Mutations in a minibinder against a Gammaproteobacteria acyltransferase

The target was an acyltransferase from a Gammaproteobacteria bacterium.

Target sequence: MVDIEDYRLGETDELLQFETHAENSLAANHMAKQCQRTLNIISRKLDPVVFDTEEFADAVKYLAIRHRRAKIQIIVFETDTIVKRGHRLLELSGKLSSFIELRKAHYSFDAYNECLMVADATGYIHRKNGERYEGTLNFKDRRHARISLKQFAEMWELATPDPDLRKIIL

Starting binder sequence: QKLPSDNDSDLEFRYLLRARKQMKEFLKELKEKGGDEVSEEELDAYYEKLQQEALDKFRKEKAKLKEENQ

This is the structural model for those sequences.
Amino acid sequence: MVDIEDYRLGETDELLQFETHAENSLAANHMAKQCQRTLNIISRKLDPVVFDTEEFADAVKYLAIRHRRAKIQIIVFETDTIVKRGHRLLELSGKLSSFIELRKAHYSFDAYNECLMVADATGYIHRKNGERYEGTLNFKDRRHARISLKQFAEMWELATPDPDLRKIIL
Amino acid sequence: QKLPSDNDSDLEFRYLLRARKQMKEFLKELKEKGGDEVSEEELDAYYEKLQQEALDKFRKEKAKLKEENQ
């Protein structure tokens, strides 16, 4: 993957491919730090090497207070695993519950195995197989982001706060 | 390892979080009262004001804590 240091969310329209967890993590951090309003994530286990780093968690923490309407929404599946291991985003959702929300996906979506992150309804990072770290990203592709957010919204509508997740929050 | 200076970061964030919560409540009340006449630009300015007030309170508390430790 090329160097993305100068890529800007909402400005740089270039489709990139990545193949490793290190590349996924670098892109996720860079995109989240630039995010201004909304961050939407679908991830079965909220892969620690990407989503449970100090850098990513800090980006999400400050996003929650950046814009007056900032919102972070996360759909996960394997809530027992996440709760038992602990996860920085789970901790943040407890402390910042009005702005960061984790929900468990409805069982009708059990076959969904992709990993998706959409930033400001314009940038995305997408792995078609969430068990692998190859995927695509673009810092500005509003068409792809809109299609991705439609899928997110359908799953979000049926997703629920899991009692185990709420127990940690309390 | 956490350093003592990390406490300043945490304190600053707590004040800024209060401003975010204040803004959320303000927006809720505005919507309930039918506040269609307030522009997005005015809302941006108000939130910036709340953030600055929060930072001022943080700086005052930080200065007070420094005095107490001398």

All structures and binding effects reported here came from prediction rather than measurement.

The D6R/L11A mutant was predicted to bind the target more loosely than the starting design, which served as the baseline. Neither position, both in binder helix 1, had been in steady contact with the target. R6 formed a salt bridge with target E54, and binder E12 and L16 reached target Y62. However, binder L17 lost target L96, and binder R20 lost its hydrogen bonds to the backbone of target A64 and A70. These losses may have outweighed the gains.

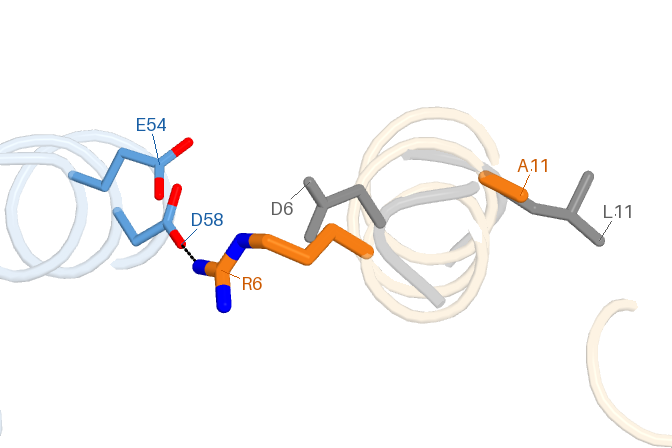
D6R/L11A near target E54 and D58, with the old binder laid onto the new pose, old side chains in gray, new ones in orange and target residues in blue. Only one of the repeated predictions is pictured each time, with dashes for its possible hydrogen bonds; the description keeps to bonds found in a majority of the models.

With L17R/R20H/E40R/Y47F installed, the binder was expected to prove far inferior. It could not be placed reliably on the target, so only the former contacts offered clues. In helix 1, L17 had rested against target L96 and F99, and R20 had hydrogen-bonded to the backbone of target A64, H67, R68 and A70. In helix 2, E40 had paired with target R68 and R69, and Y47 had bonded to the backbone of target I65. Charge on a hydrophobic patch, a shorter donor, repulsion between arginines and a missing hydroxyl were all plausible costs.

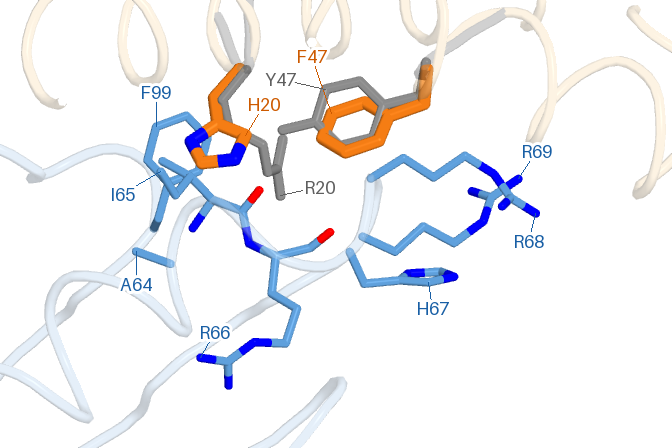
R20H and Y47F laid onto the earlier pose, with target A64 through R69 and F99.

L16R/Y47H yielded a binder predicted to grip the target far less firmly than the baseline, and no dependable bound arrangement emerged. Both original residues had engaged target I65, L16 through packing and Y47 through a backbone hydrogen bond. Arginine probably suited that nonpolar side chain poorly, and histidine may have lacked the reach of tyrosine.

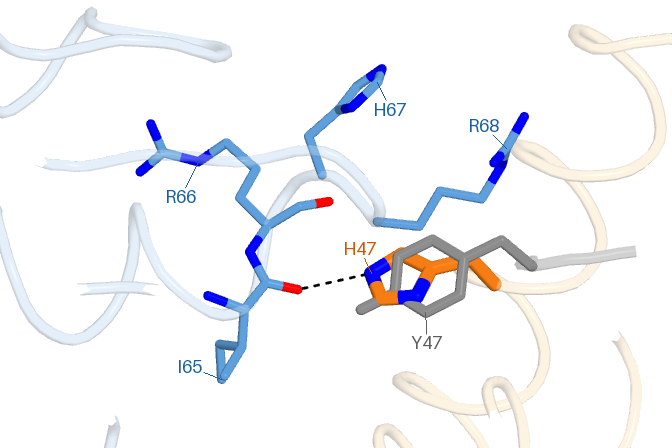
Y47H beside target I65, R66, H67 and R68.

As for S9F/L43Y, modelled binding was much looser, and the binder's placement was uncertain. S9 in helix 1 had only grazed target Y62, while L43 in helix 2 had lain against target R68. An aromatic ring may have crowded either site, but the old contacts did not establish a cause.

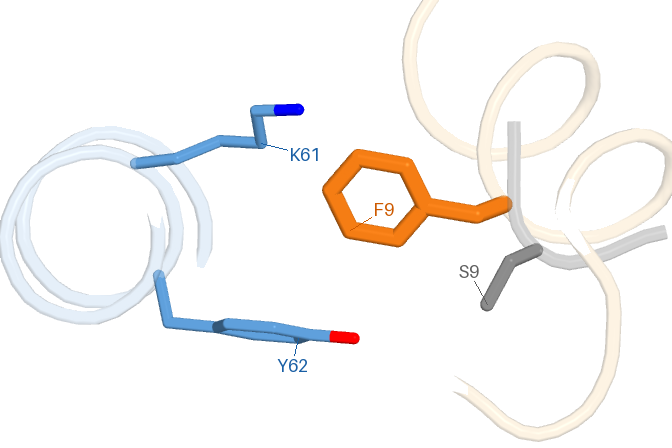
S9F beside target K61 and Y62.

With R20E/D44L in place, the design was predicted to be a much poorer binder, without a well-defined complex. Glutamate could not donate the hydrogen bonds that R20 had made to the target backbone, and leucine could not keep the salt bridge from D44, in helix 2, to target R68. Either loss could have undermined recognition of this target loop.

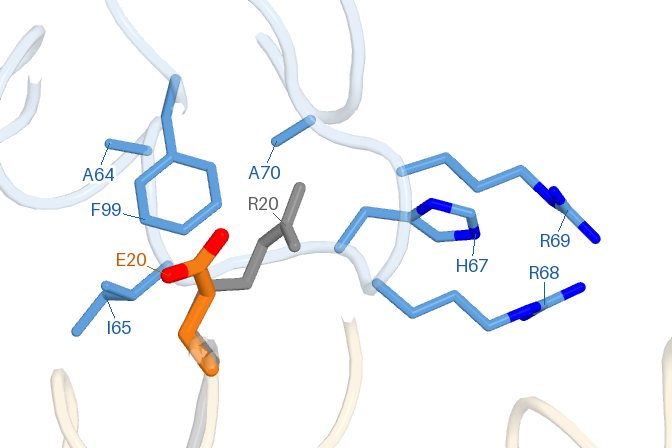
R20E laid onto the earlier pose, with target A64, I65, H67 through A70 and F99.

L11A/R20K/G35I/E40D gave a binder computed to grip about as firmly as the baseline, and it was not carried forward. K20 kept hydrogen bonds to the backbone of target A64 and H67, though not R68 and A70, and still lay against target I65, R68 and F99. D40 preserved the salt bridges to target R68 and R69. Binder position 11 and loop position 35 stayed out of contact, and binder K24 lost target S98. Substitutions that conserved charge thus appeared tolerable at positions 20 and 40.

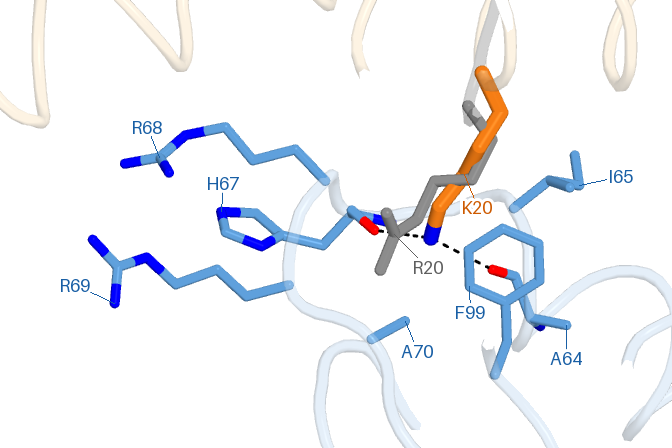
R20K among target A64, I65, H67 through A70 and F99.

In the case of P4L/D8I/E12R/K49R, predicted binding was far looser. None of the original residues, spread over the binder's N-terminal loop and both helices, had held a steady target contact, and only R12 acquired one, against target Y62. Elsewhere, binder L17 lost target L96, binder R20 lost its bond to the target A70 backbone, and binder K24 lost target S98. These modest shifts did not readily explain so large a decline.

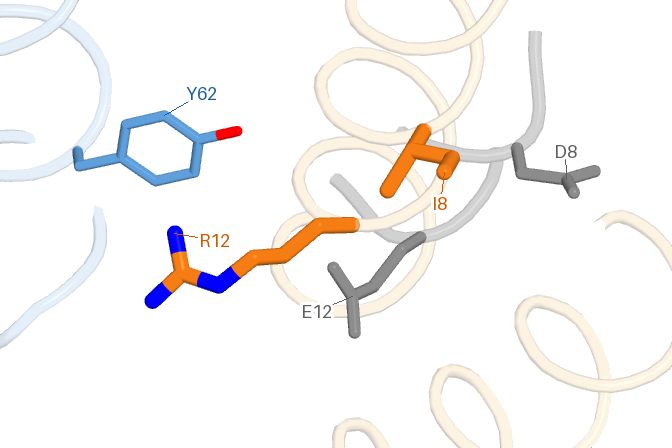
E12R and D8I with target Y62.

With D6R/R20K/K24M/E40D installed, the binder was predicted to be superior, and this mutant became the baseline. R6 formed a salt bridge with target E54, K20 bonded to the backbone of target A64 and H67, and D40 paired with target R68 and R69. In helix 1, M24 contacted target F99, where lysine had touched both S98 and F99. Binder S9 and E12 also gained hydrogen bonds to target Y62, and binder L16 settled against it. K24M was the only mutation not seen earlier, and an uncharged, flexible methionine plausibly suited the phenyl ring better than lysine, but no mutant isolated its effect.

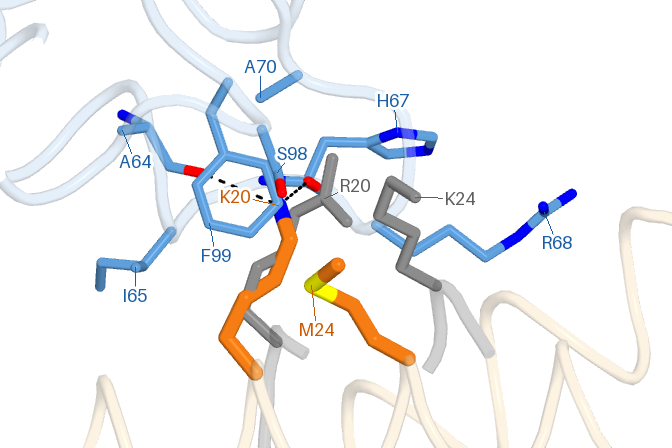
R20K and K24M with target A64, I65, H67, R68, A70, S98 and F99.

M23D/M24Y produced a binder expected to hold the target much less firmly than the new baseline. D23 in helix 1 still touched target R68, as methionine had, but formed no salt bridge. Y24 lost the contact with target F99, and binder D44 lost a hydrogen bond to target H67. Reduced nonpolar packing and the low helix propensity of aspartate may both have contributed.

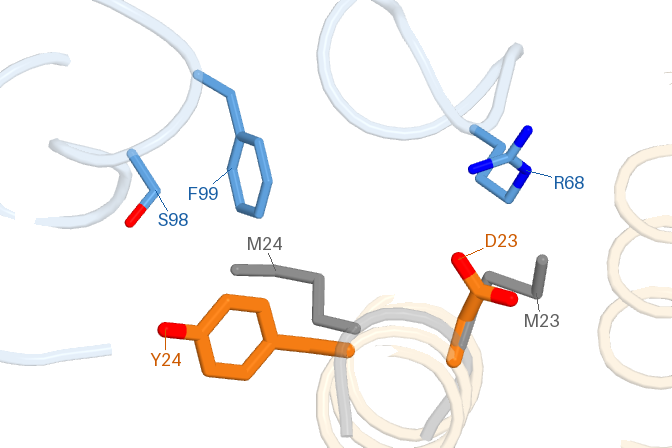
M24Y and M23D with target R68, S98 and F99.

For K20Y/D44Q, the prediction was much looser binding, with no trustworthy placement on the target. A rigid tyrosine probably could not follow the path of lysine to the backbone of target A64 and H67. Glutamine could still form hydrogen bonds in principle, but lacked the charge with which D44 had paired with target R68.

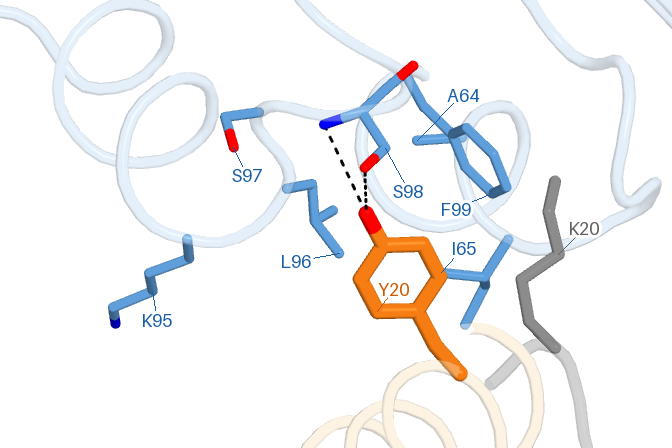
K20Y with target A64, I65 and K95 through F99.

Carrying F13M/L17Y/D40Y/L43I, the design was computed to be a far inferior binder, and its bound position was unresolved. F13 in helix 1 had nestled among target K61, Y62, I65 and L96, with binder L17 also on L96. In helix 2, D40 had paired with target R68 and R69, and L43 had leaned on R68. The mutant probably disturbed hydrophobic fit and charge pairing together.

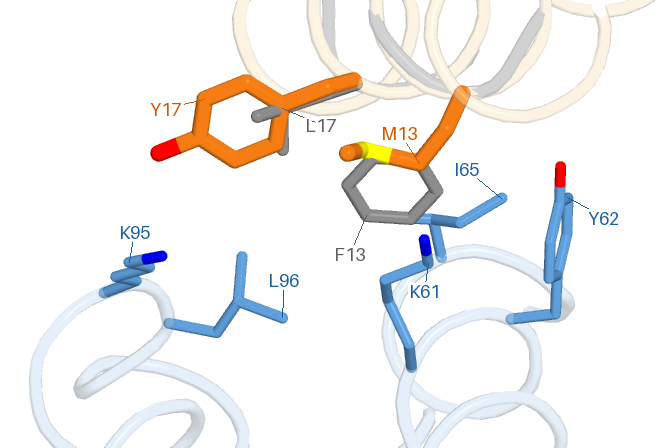
F13M and L17Y laid onto the earlier pose, with target K61, Y62, I65, K95 and L96.

S9W/E12K/Y47Q/Q51Y yielded a binder with a far weaker predicted grip and no reliable complex. Binder S9 and E12 had hydrogen-bonded to target Y62. From helix 2, Y47 had bonded to the backbone of target I65, and Q51 to that of I65 and R66. The replacements all carried hydrogen-bonding groups, but their different lengths and shapes presumably misplaced them.

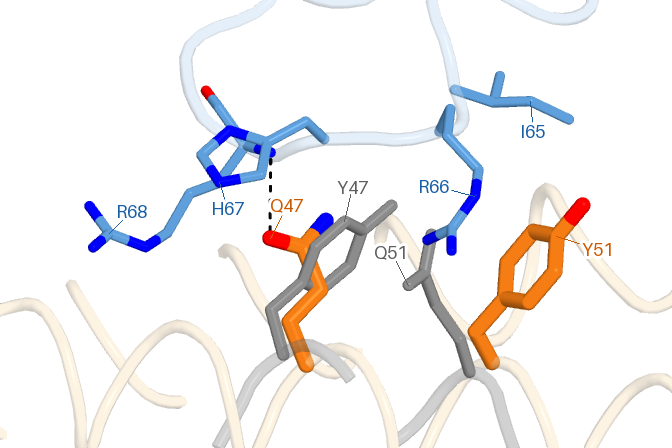
Y47Q and Q51Y beside target I65, R66, H67 and R68.

The F13E/K20L mutant was modelled as binding much more loosely, in no definite orientation. Glutamate put a charge where F13 had covered target Y62, I65 and L96, while leucine removed the amine that had bonded to the backbone of target A64 and H67. Each site probably received the opposite of the chemistry it favored.

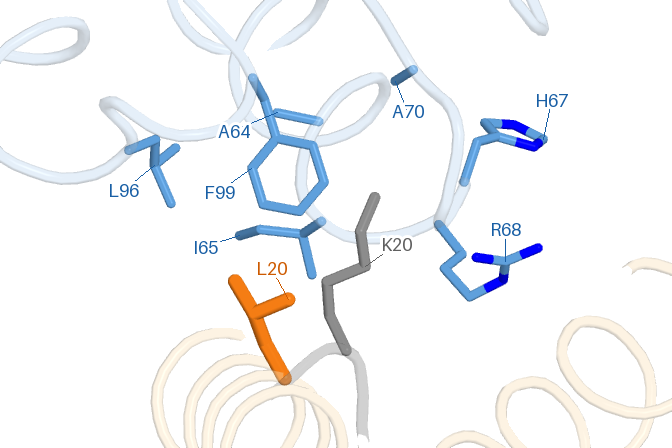
K20L among target A64, I65, H67, R68, A70, L96 and F99.

With F13Q/K20E/L43E/Q51I installed, the binder was expected to be far poorer, and its contacts could not be assigned. Polar side chains replaced F13 on the hydrophobic patch around target I65 and L43 against target R68. Meanwhile, neither E20 nor I51 could donate side-chain hydrogen bonds to the target backbone. Any of these changes might have been costly.

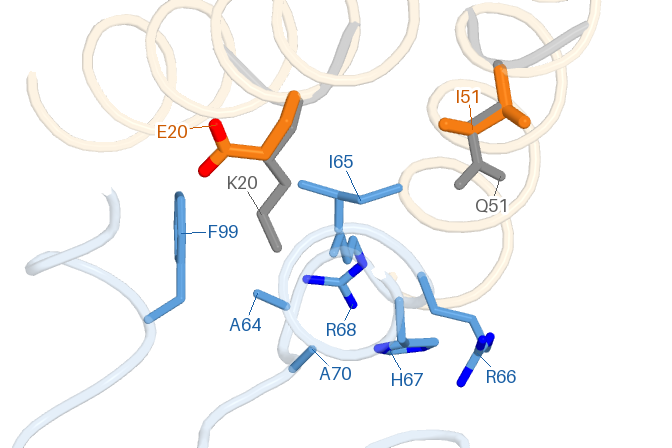
K20E and Q51I laid onto the earlier pose, with target A64 through R68, A70 and F99.

K21Y/L27E gave a binder predicted to grip more firmly than the baseline, and both mutations were carried forward. Neither helix 1 position had made a steady target contact in the preceding baseline. Y21 now lay against target F99, and E27 formed a salt bridge with target R68. Binder D44 gained packing against target H67, while binder L16 lost target Y62. An aromatic partner for the phenylalanine and another acid beside the arginine were both plausible benefits, though their shares could not be separated.

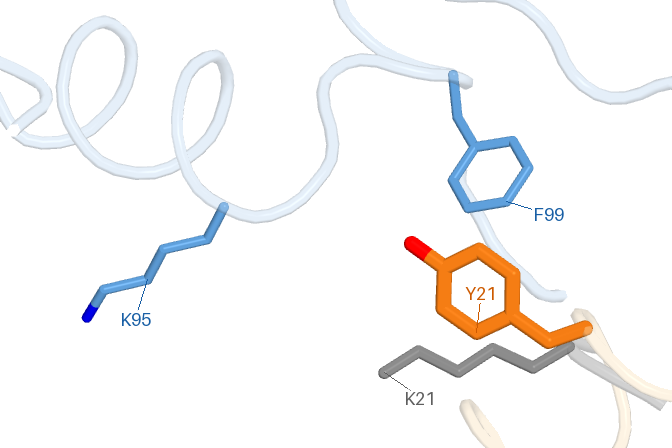
K21Y beside target K95 and F99.

As for F13M/L17F, computed binding was looser than that of the updated baseline. M13 kept target K61, Y62 and I65 but lost L96, whereas F17 retained target L96 and added A64 and I65. Moving the aromatic ring one turn along the helix therefore seemed not to replace its fit at position 13, despite the wider reach of position 17.

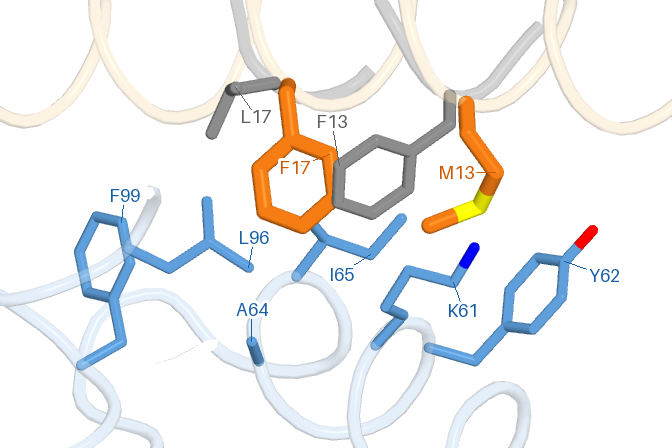
F13M/L17F with target K61, Y62, A64, I65, L96 and F99.

With S9F/E12R in place, the binder was predicted to be roughly equivalent, and the baseline was retained. F9 exchanged the hydrogen bonds of serine to target Y62 for packing against target D58 and Y62, and R12 bonded to Y62 as glutamate had. Binder R6 gained salt bridges to target E54 and D58, both absent from this baseline, and binder L17 reached target I65. The gains and losses may have balanced. This tolerance suggested that the earlier declines involving S9F or E12R depended on the accompanying mutations or the older background.

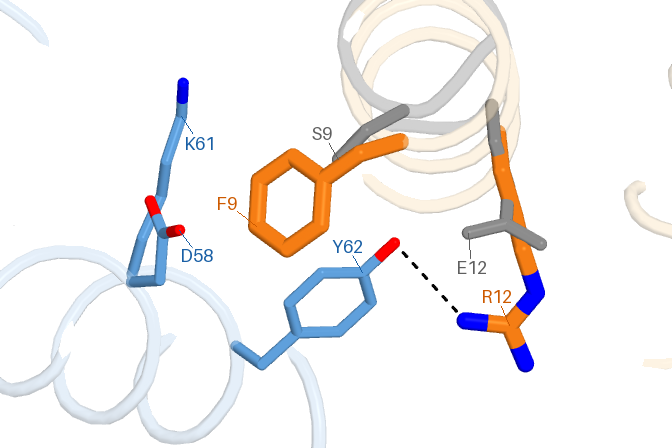
S9F/E12R with target D58, K61 and Y62.

The best design overall carried D6R/R20K/K21Y/K24M/L27E/E40D. It was predicted to bind better than the starting design, and its interface was modelled with confidence.

Final binder sequence: QKLPSRNDSDLEFRYLLRAKYQMMEFEKELKEKGGDEVSDEELDAYYEKLQQEALDKFRKEKAKLKEENQ

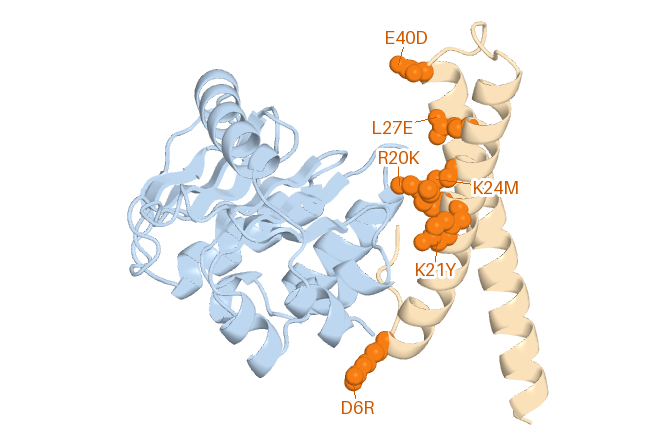
The whole final complex, with the target in pale blue, the binder in pale orange and side chains that differ from the start as orange spheres.

Taken together, the predictions favored a nonpolar face on binder helix 1, with phenylalanine at 13 and leucines at 16 and 17 covering the patch around target I65 and L96, and tyrosine at 21 and methionine at 24 meeting target F99. They favored hydrogen-bond donors for the target backbone where its helix gave way to a loop, namely lysine or arginine at binder position 20, tyrosine at 47 and glutamine at 51. Target R68 was best served by acids at binder positions 27, 40 and 44 and by packing from binder M23 and L43, with the acid at 40 also reaching target R69. Binder positions 9 and 12, beside target Y62, accepted more than one chemistry. Because mutations were always combined, the features to avoid were inferred: charge on the hydrophobic patch, acidic or uncharged residues at 20, loss of the acids at 40 and 44, replacement of the donors at 47 and 51, and aspartate at 23 together with tyrosine at 24.